# Reshaping a minibinder against a ribonuclease P protein

An exposed phenylalanine sat in the middle of the modelled binding site, with a second phenylalanine one helical turn away and positively charged side chains around the rim. The target was the ribonuclease P protein component of a Xanthomonadales bacterium, and the starting design was a helical minibinder of 63 residues. All structures and effects on binding were computed, not measured.

Target sequence: MKFPRKVRLTRQTQFRDVFAKASVSRDRCFRVLGRSNQLDHSRLGLAVSKRNCRLASDRNRIKRVIRESFRHHQAVLSEKGGLDVVVLPAAASATMCNRELAASLAAHWENLSAKSRHQPEHKSRKDR

Starting binder: QSYLEIFEKAVRRVFKDDPEEYELYESMGDVLEDMGLYSAEDIMEFMKGLHEDLKRAFVELLQ

Predicted starting complex, target first:
């Protein structure tokens, strides 16, 4: 299964928790939020706004590009512990080609991985 | 109007002078819509513990 339930954010509390305390990576195409999840794998949530992307075909294309990029980068995102990631496309994403979207996402995954590196199961950083 | 529209009004009211926070909380509306969280109760539960001024503004606009 190319996007199984275990790698998806599906509950509102999961999304809320990311919004509450995320590292942010942003460019003109995407805002990408990442938060450590204490699992050995990363999970993806996404929402493509109708006001930012009016055409359903464009929304579906953008969702496909995001999911595919996430799947290919799961190892990098999870290298030092899993991340819960929410991808929020901006209006400009609708006018970008798939290659440009993929390049933007790849940079975001690297940026979030660099910002969020820490050990699974470790608590507060103050005693480590 | 729908409760998501009321939420959007609250976001505009609270973050009118903060475009980065406005964009972030507007995007929260996208998540609410995508998840089918349309009732005032669902929206209030989603906001719990996130931003007190936004929650307060939403409640005021429900009246």
């Amino acid at each position: 299964m190319k996007f199984p339930r275990k790698v998806r954010l599906t509950r509102q509390t999961q999304f809320r928790d990311v919004f509450a305390k995320a590292s942010v990576s942003r460019d003109r195409c995407f805002r990408v939020l990442g938060r450590s999840n204490q699992l050995d794998h990363s999970r993806l949530g996404l929402a493509v706004s109708k006001r930012n992307c009016r055409l359903a075909s464009d929304r579906n294309r953008i969702k496909r590009v995001i999911r595919e990029s996430f799947r290919h980068h799961q190892a990098v995102l999870s290298e030092k512990g899993g991340l819960d990631v929410v991808v929020l496309p901006a209006a400009a994403s609708a006018t970008m080609c798939n290659r440009e979207l993929a390049a933007s996402l790849a940079a975001h995954w690297e940026n979030l991985s660099a910002k969020s590196r820490h050990q699974p199961e470790h608590k507060s950083r103050k005693d480590r | 109007q729908s409760y998501l529209e009321i939420f959007e009004k609250a976001v505009r009211r609270v973050f009118k002078d903060d475009p980065e926070e406005y964009e972030l909380y507007e995007s929260m509306g996208d998540v609410l819509e995508d998840m089918g969280l349309y009732s005032a109760e669902d929206i209030m539960e989603f906001m719990k513990g996130l931003h007190e001024d936004l929650k307060r503004a939403f409640v005021e606009l429900l009246q």

The binder's second helix laid Leu24, Met28 and Val31 against that central residue, target Phe19. From the third helix, binder Phe46 met target Gln12, Phe15, Arg16 and Phe19. Each candidate below carried substitutions in the parent sequence, meaning the best binder up to that point.

1. Aspartate in place of Glu26, serine in place of Met35 and glutamine in place of Lys48 were predicted to weaken binding. Binder Asp26 and Asp30 gained salt bridges to target Arg31, but the short serine lost methionine's packing against target Arg11, Gln12 and Phe15. That loss probably outweighed the new charge pairs.

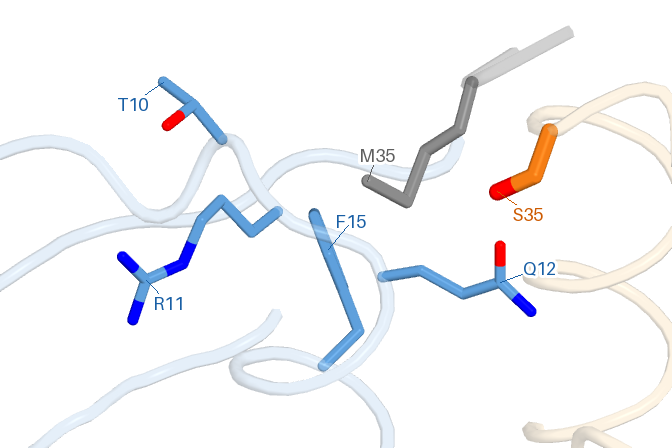
Serine (orange) in place of Met35 (gray), with target Arg11, Gln12 and Phe15 in blue. Throughout, dashed lines are the polar contacts of just the one model drawn; a bond that most other predictions lack is treated as absent in the text.

2. With aspartate in place of Glu33 and leucine in place of Met35, predicted binding weakened. Asp33 settled against target Ser49, while Leu35 kept target Gln12 and Phe15 but missed Arg11. Branched leucine may have suited this patch less well than flexible methionine.

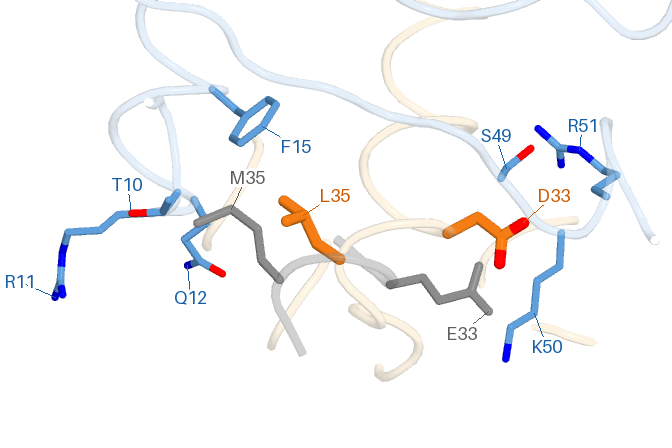
Leucine in place of Met35 and aspartate in place of Glu33, with target Gln12, Phe15 and Ser49.

3. Aspartate in place of Glu8, threonine in place of Val31 and lysine in place of Leu50 were predicted to weaken binding sharply. No reliable pose emerged. The substitutions shortened the partner of target Arg51 and made two hydrophobic contact residues polar, and any of them could have contributed.

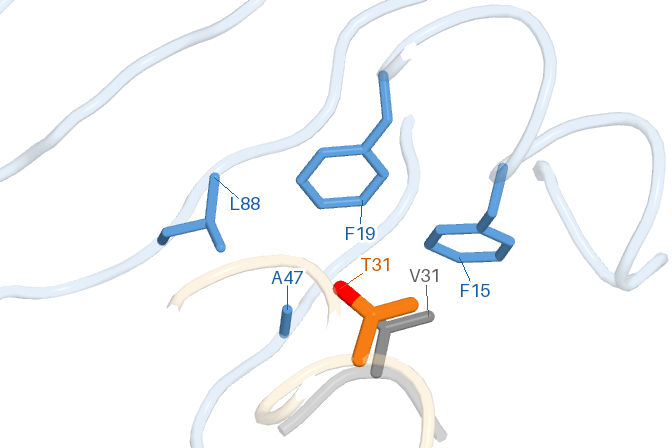
Threonine in place of Val31, with target Phe15, Phe19, Ala47 and Leu88.

4. Phenylalanine in place of Glu23, on the second helix, left predicted binding about the same. The ring still lay against target Arg26 but could not form glutamate's salt bridge, suggesting that the charge pair was dispensable. The substitution was not kept.

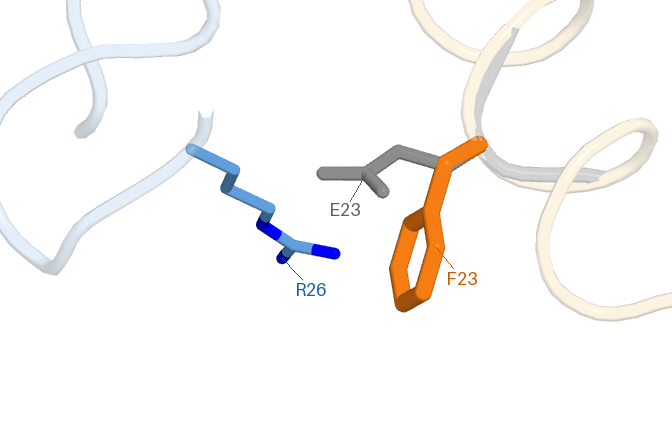
Phenylalanine in place of Glu23 beside target Arg26, with the old binder laid onto the new pose.

5. Tyrosine in place of Phe46 was predicted to weaken binding greatly, and the binder could no longer be placed with confidence. Tyrosine added only a hydroxyl. Among target Gln12, Phe15, Arg16 and Phe19, that group may have lacked either room or a hydrogen-bonding partner.

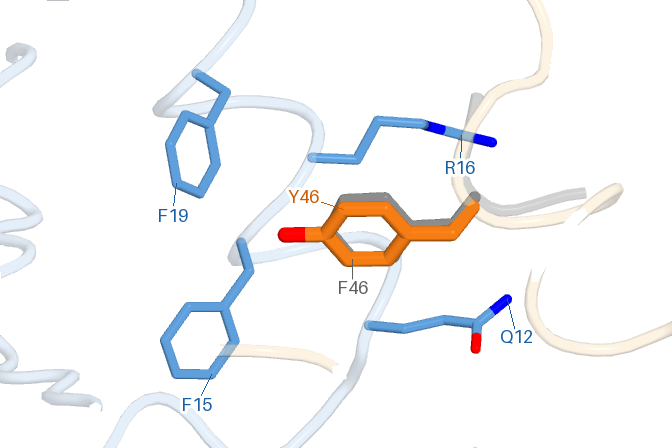
Tyrosine in place of Phe46, with target Gln12, Phe15, Arg16 and Phe19.

6. Leucine in place of Met28, tryptophan in place of Asp34 and tyrosine in place of Phe46 greatly weakened predicted binding, leaving the pose uncertain. Because the tyrosine had done as much alone, this candidate said little about the other two substitutions.

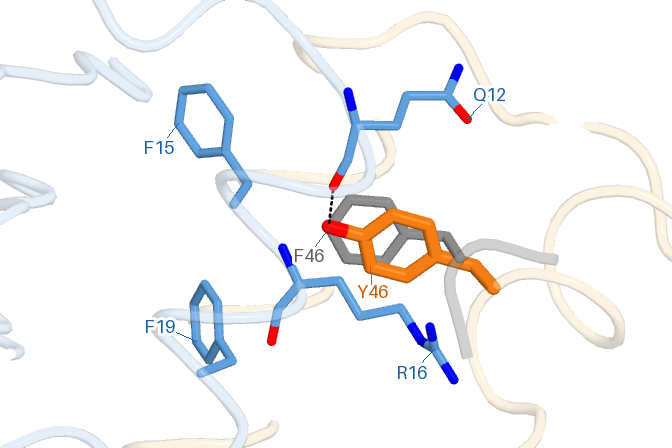
Target Gln12, Phe15, Arg16 and Phe19 around tyrosine in place of Phe46.

7. Alanine in place of Glu23, aspartate in place of Glu33 and alanine in place of Asp34 were predicted to strengthen binding. Where Glu33 had only grazed target Lys50, Asp33 hydrogen-bonded to the backbone of target Lys50 and Arg51. Ala34 extended its position's packing from target Ala47 to Val48 and Ser49, and binder Gly29 and Asp30 gained hydrogen bonds to the same loop. A closer fit there apparently outweighed the lost salt bridge to target Arg26. This candidate became the parent sequence.

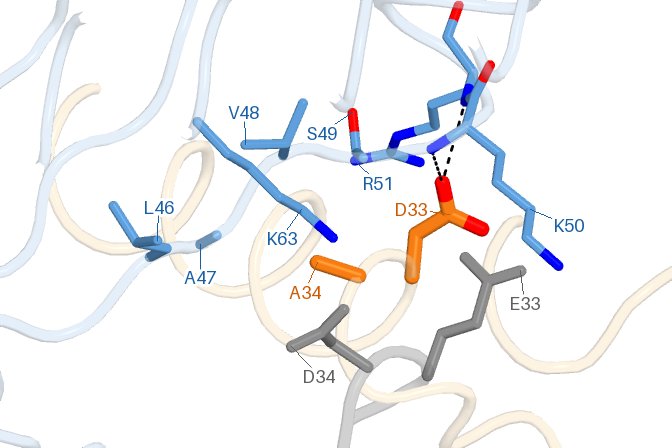
Alanine in place of Asp34 and aspartate in place of Glu33, along target Ala47 through Arg51.

8. Threonine in place of Val31, proline in place of Glu45 and serine in place of Lys48 weakened modelled binding. Ser48 gained a backbone hydrogen bond to target Arg16, but Thr31 lost target Leu88 and binder Phe46 lost target Phe19. Either a hydroxyl on a hydrophobic surface or a proline in the third helix could have disturbed the fit.

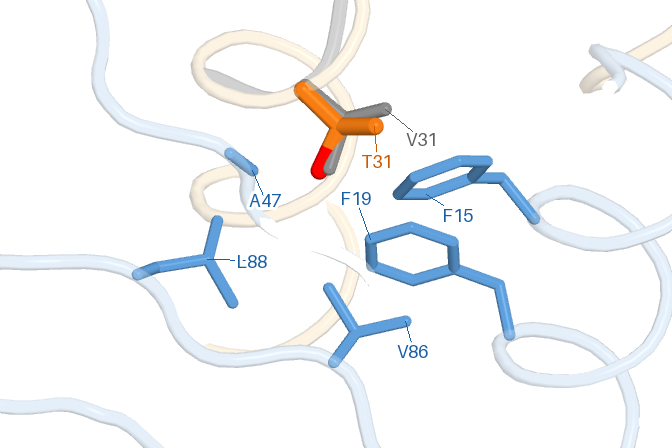
Threonine in place of Val31, with target Phe15, Phe19, Val86 and Leu88.

9. Glutamate in place of Met35 and phenylalanine in place of Leu37 were predicted to weaken binding substantially. Phe37 preserved its loop's contact with target Gln12, whereas Glu35 lost that residue and retained only target Phe15. Pressing a negative charge against an aromatic side chain was a plausible cost.

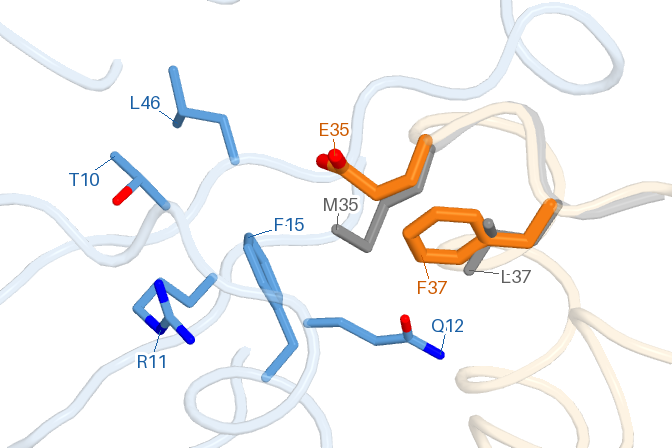
Glutamate in place of Met35 and phenylalanine in place of Leu37, with target Gln12 and Phe15.

10. With tryptophan in place of Phe46, predicted binding was far weaker. The larger ring met the same target residues, but binder Val31 lost target Phe15, and binder Gly29 lost its hydrogen bond to target Arg51. The extra bulk may have shifted the second helix.

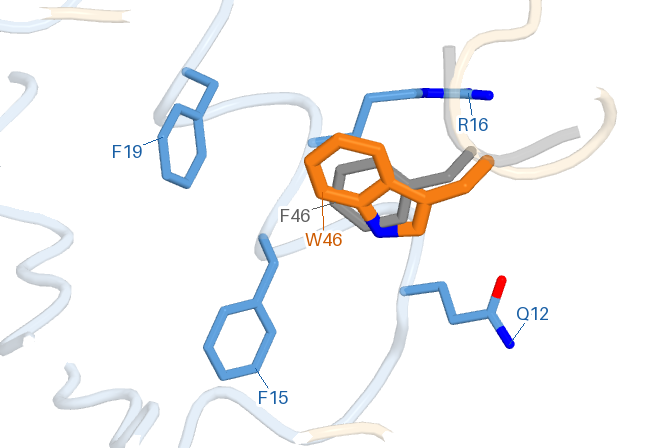
Tryptophan in place of Phe46, with target Gln12, Phe15, Arg16 and Phe19.

11. Serine in place of Asp33, arginine in place of Ala34 and aspartate in place of Lys48 were predicted to weaken binding severely. Without a dependable pose, the cause remained open. The candidate had removed the carboxylate that bonded to the target loop and put a long, positive side chain where alanine had fitted.

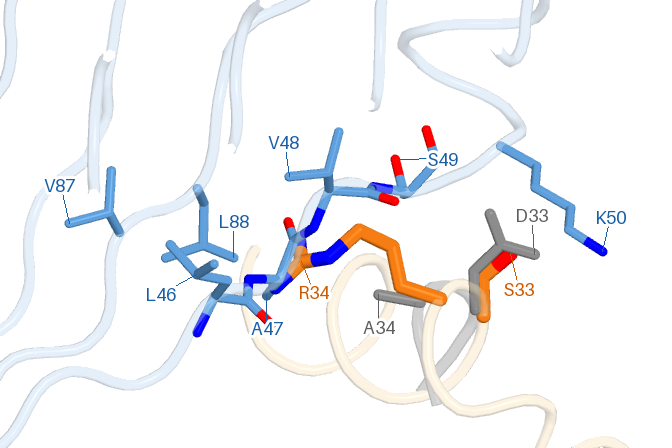
Arginine in place of Ala34 and serine in place of Asp33, laid onto the earlier pose beside target Ala47 through Lys50.

12. Tyrosine in place of both Glu8 and Asp30, with leucine in place of Val31, made little difference to predicted binding. Both former acids lost their salt bridges to target Arg51, but binder Asp33 formed one. Tyr30 rested against target Arg31, Leu88 and Ala90, while Leu31 kept both target phenylalanines. Gains and losses seemed to cancel, and the parent sequence stood.

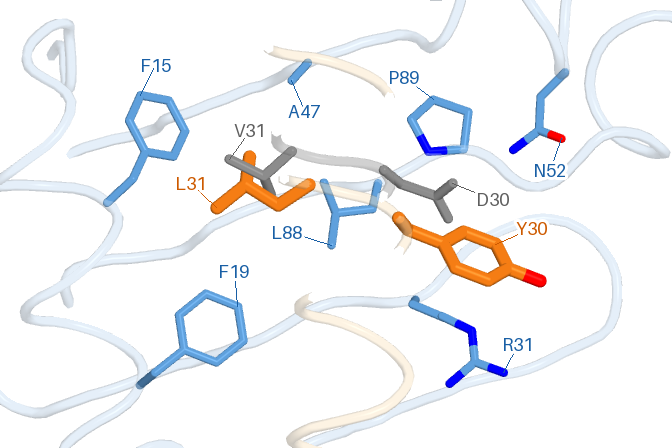
Leucine in place of Val31 and tyrosine in place of Asp30, with target Phe15, Phe19, Arg31 and Leu88.

13. Isoleucine in place of Ser27 and alanine in place of Val31 strengthened predicted binding. Ile27 traded serine's hydrogen bond to target Arg31 for packing, while still meeting target Phe19 and Leu88. Ala31 retained only target Phe19. Moving hydrophobic bulk one turn along the helix may have improved the fit, though neither substitution was tested alone. Both were carried forward.

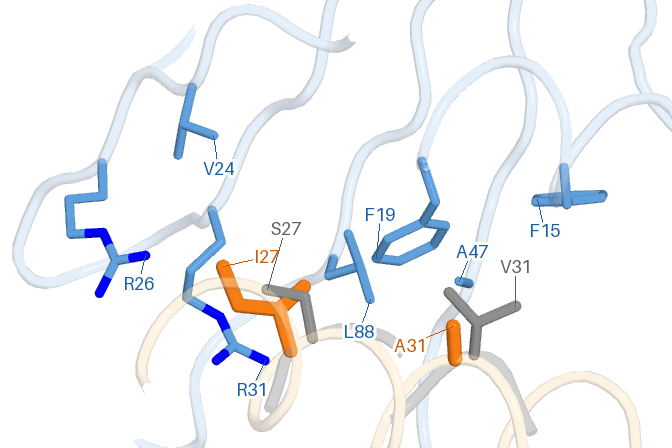
Isoleucine in place of Ser27 and alanine in place of Val31, with target Phe19, Arg31 and Leu88.

14. Leucine in place of Glu26 was predicted to strengthen binding and joined the parent sequence. The glutamate, on the second helix, had no lasting target contact, and leucine only brushed target Arg51. The contacts did not explain the gain.

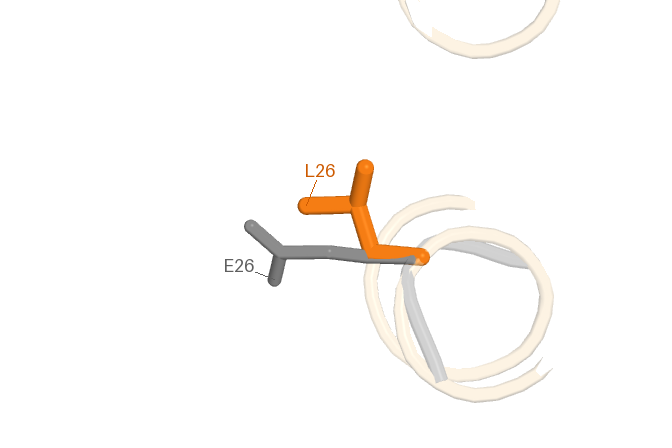
Leucine in place of Glu26, with no target residue near enough to draw.

15. Threonine in place of Val14 and isoleucine in place of Leu37 left computed binding essentially unchanged, and neither was kept. Position 14, on the first helix, stayed out of the interface, while isoleucine met target Gln12 as its isomer had.

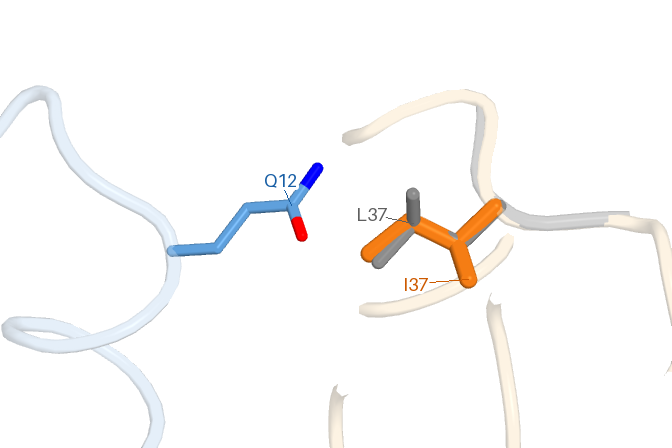
Isoleucine in place of Leu37, beside target Gln12.

16. Serine in place of Ile27, glutamate in place of Gly36 and methionine in place of Leu50 were predicted to weaken binding. Glu36 gained a salt bridge to target Lys50, but Ser27 scarcely reached target Phe19, Arg31 and Leu88, and binder Asp30 lost its bridge to that arginine. Met50 exchanged target Ala20 for Phe19, so the smaller side chain at position 27 was not the only suspect.

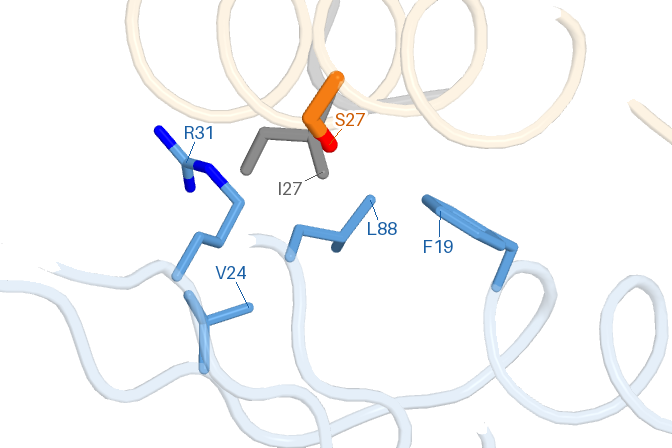
Serine in place of Ile27, with target Phe19, Val24, Arg31 and Leu88.

17. Methionine in place of Leu50, by itself, weakened predicted binding. This loop residue kept target Arg16 but lost Ala20, suggesting that leucine's branched shape better covered that turn of the target helix. It may also have contributed to the previous result.

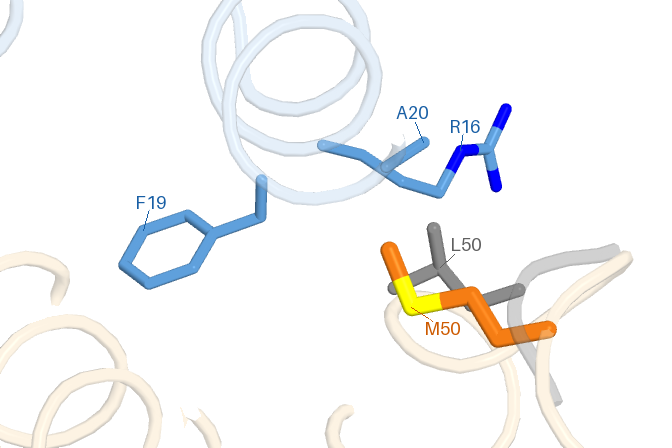
Methionine in place of Leu50, with target Arg16, Phe19 and Ala20.

18. Alanine in place of Tyr22 and valine in place of Leu62 had no clear effect on predicted binding. Neither position, on the second and fourth helices respectively, held a target contact before or after. The parent sequence was retained.

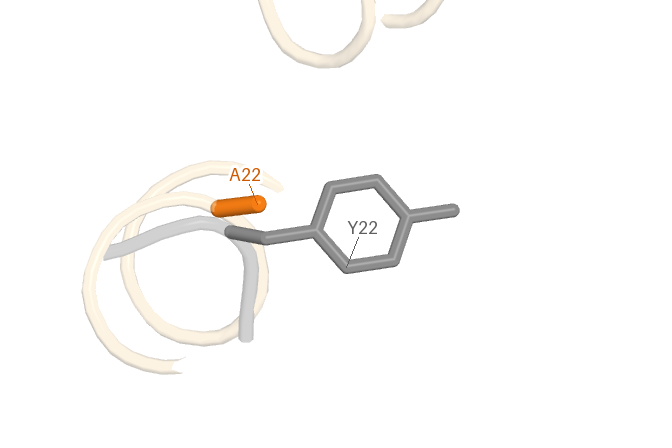
Alanine in place of Tyr22, with no target residue close enough to show.

19. Isoleucine in place of Met28 and glutamate in place of Lys48 were predicted to weaken binding. Ile28 still met target Phe19, and Glu48 kept the backbone hydrogen bond to target Arg16. Binder Leu24, however, lost target Phe19, perhaps because the branched isoleucine altered packing a turn away.

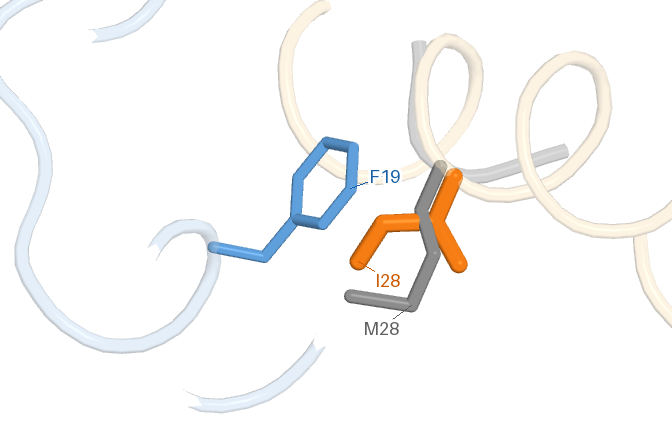
Isoleucine in place of Met28, beside target Phe19.

The best design was candidate 14, predicted to bind far more strongly than the start. Its accumulated substitutions were Ala23, Leu26, Ile27, Ala31, Asp33 and Ala34, all on the second helix.

Final binder: QSYLEIFEKAVRRVFKDDPEEYALYLIMGDALDAMGLYSAEDIMEFMKGLHEDLKRAFVELLQ

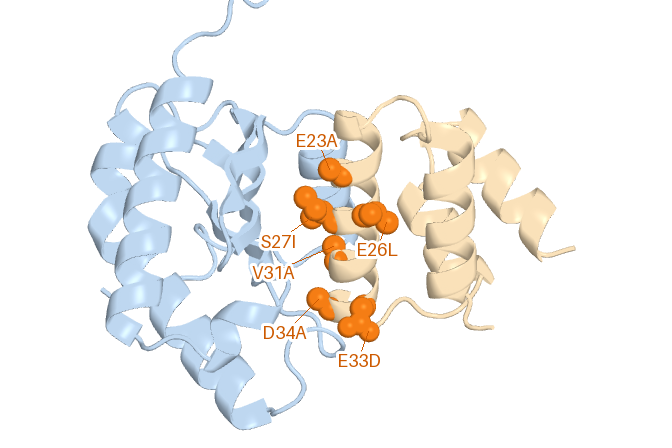
The final complex, with the target pale blue, the binder pale orange and side chains that differ from the start as orange spheres.

The predictions favored a closely fitted hydrophobic cover for the target's phenylalanines. Binder Leu24, Ile27, Met28 and Ala31 surrounded target Phe19, binder Met35 and Phe46 covered target Gln12 and Phe15, and binder Leu50 spanned target Arg16 and Ala20. Against the target loop from Ala47 to Asn52, they favored a small alanine at binder position 34 and an aspartate at 33 that bonded to the backbone. Binder Glu8 and Asp30 paired with target arginines, though these charges appeared replaceable.

The clearest substitutions to avoid, each tested alone, were tyrosine or tryptophan at binder position 46 and methionine at 50. Combined substitutions argued less firmly against threonine at 31, bulky residues at 34 and replacing Met35. Added salt bridges did not rescue predicted binding when hydrophobic packing was lost.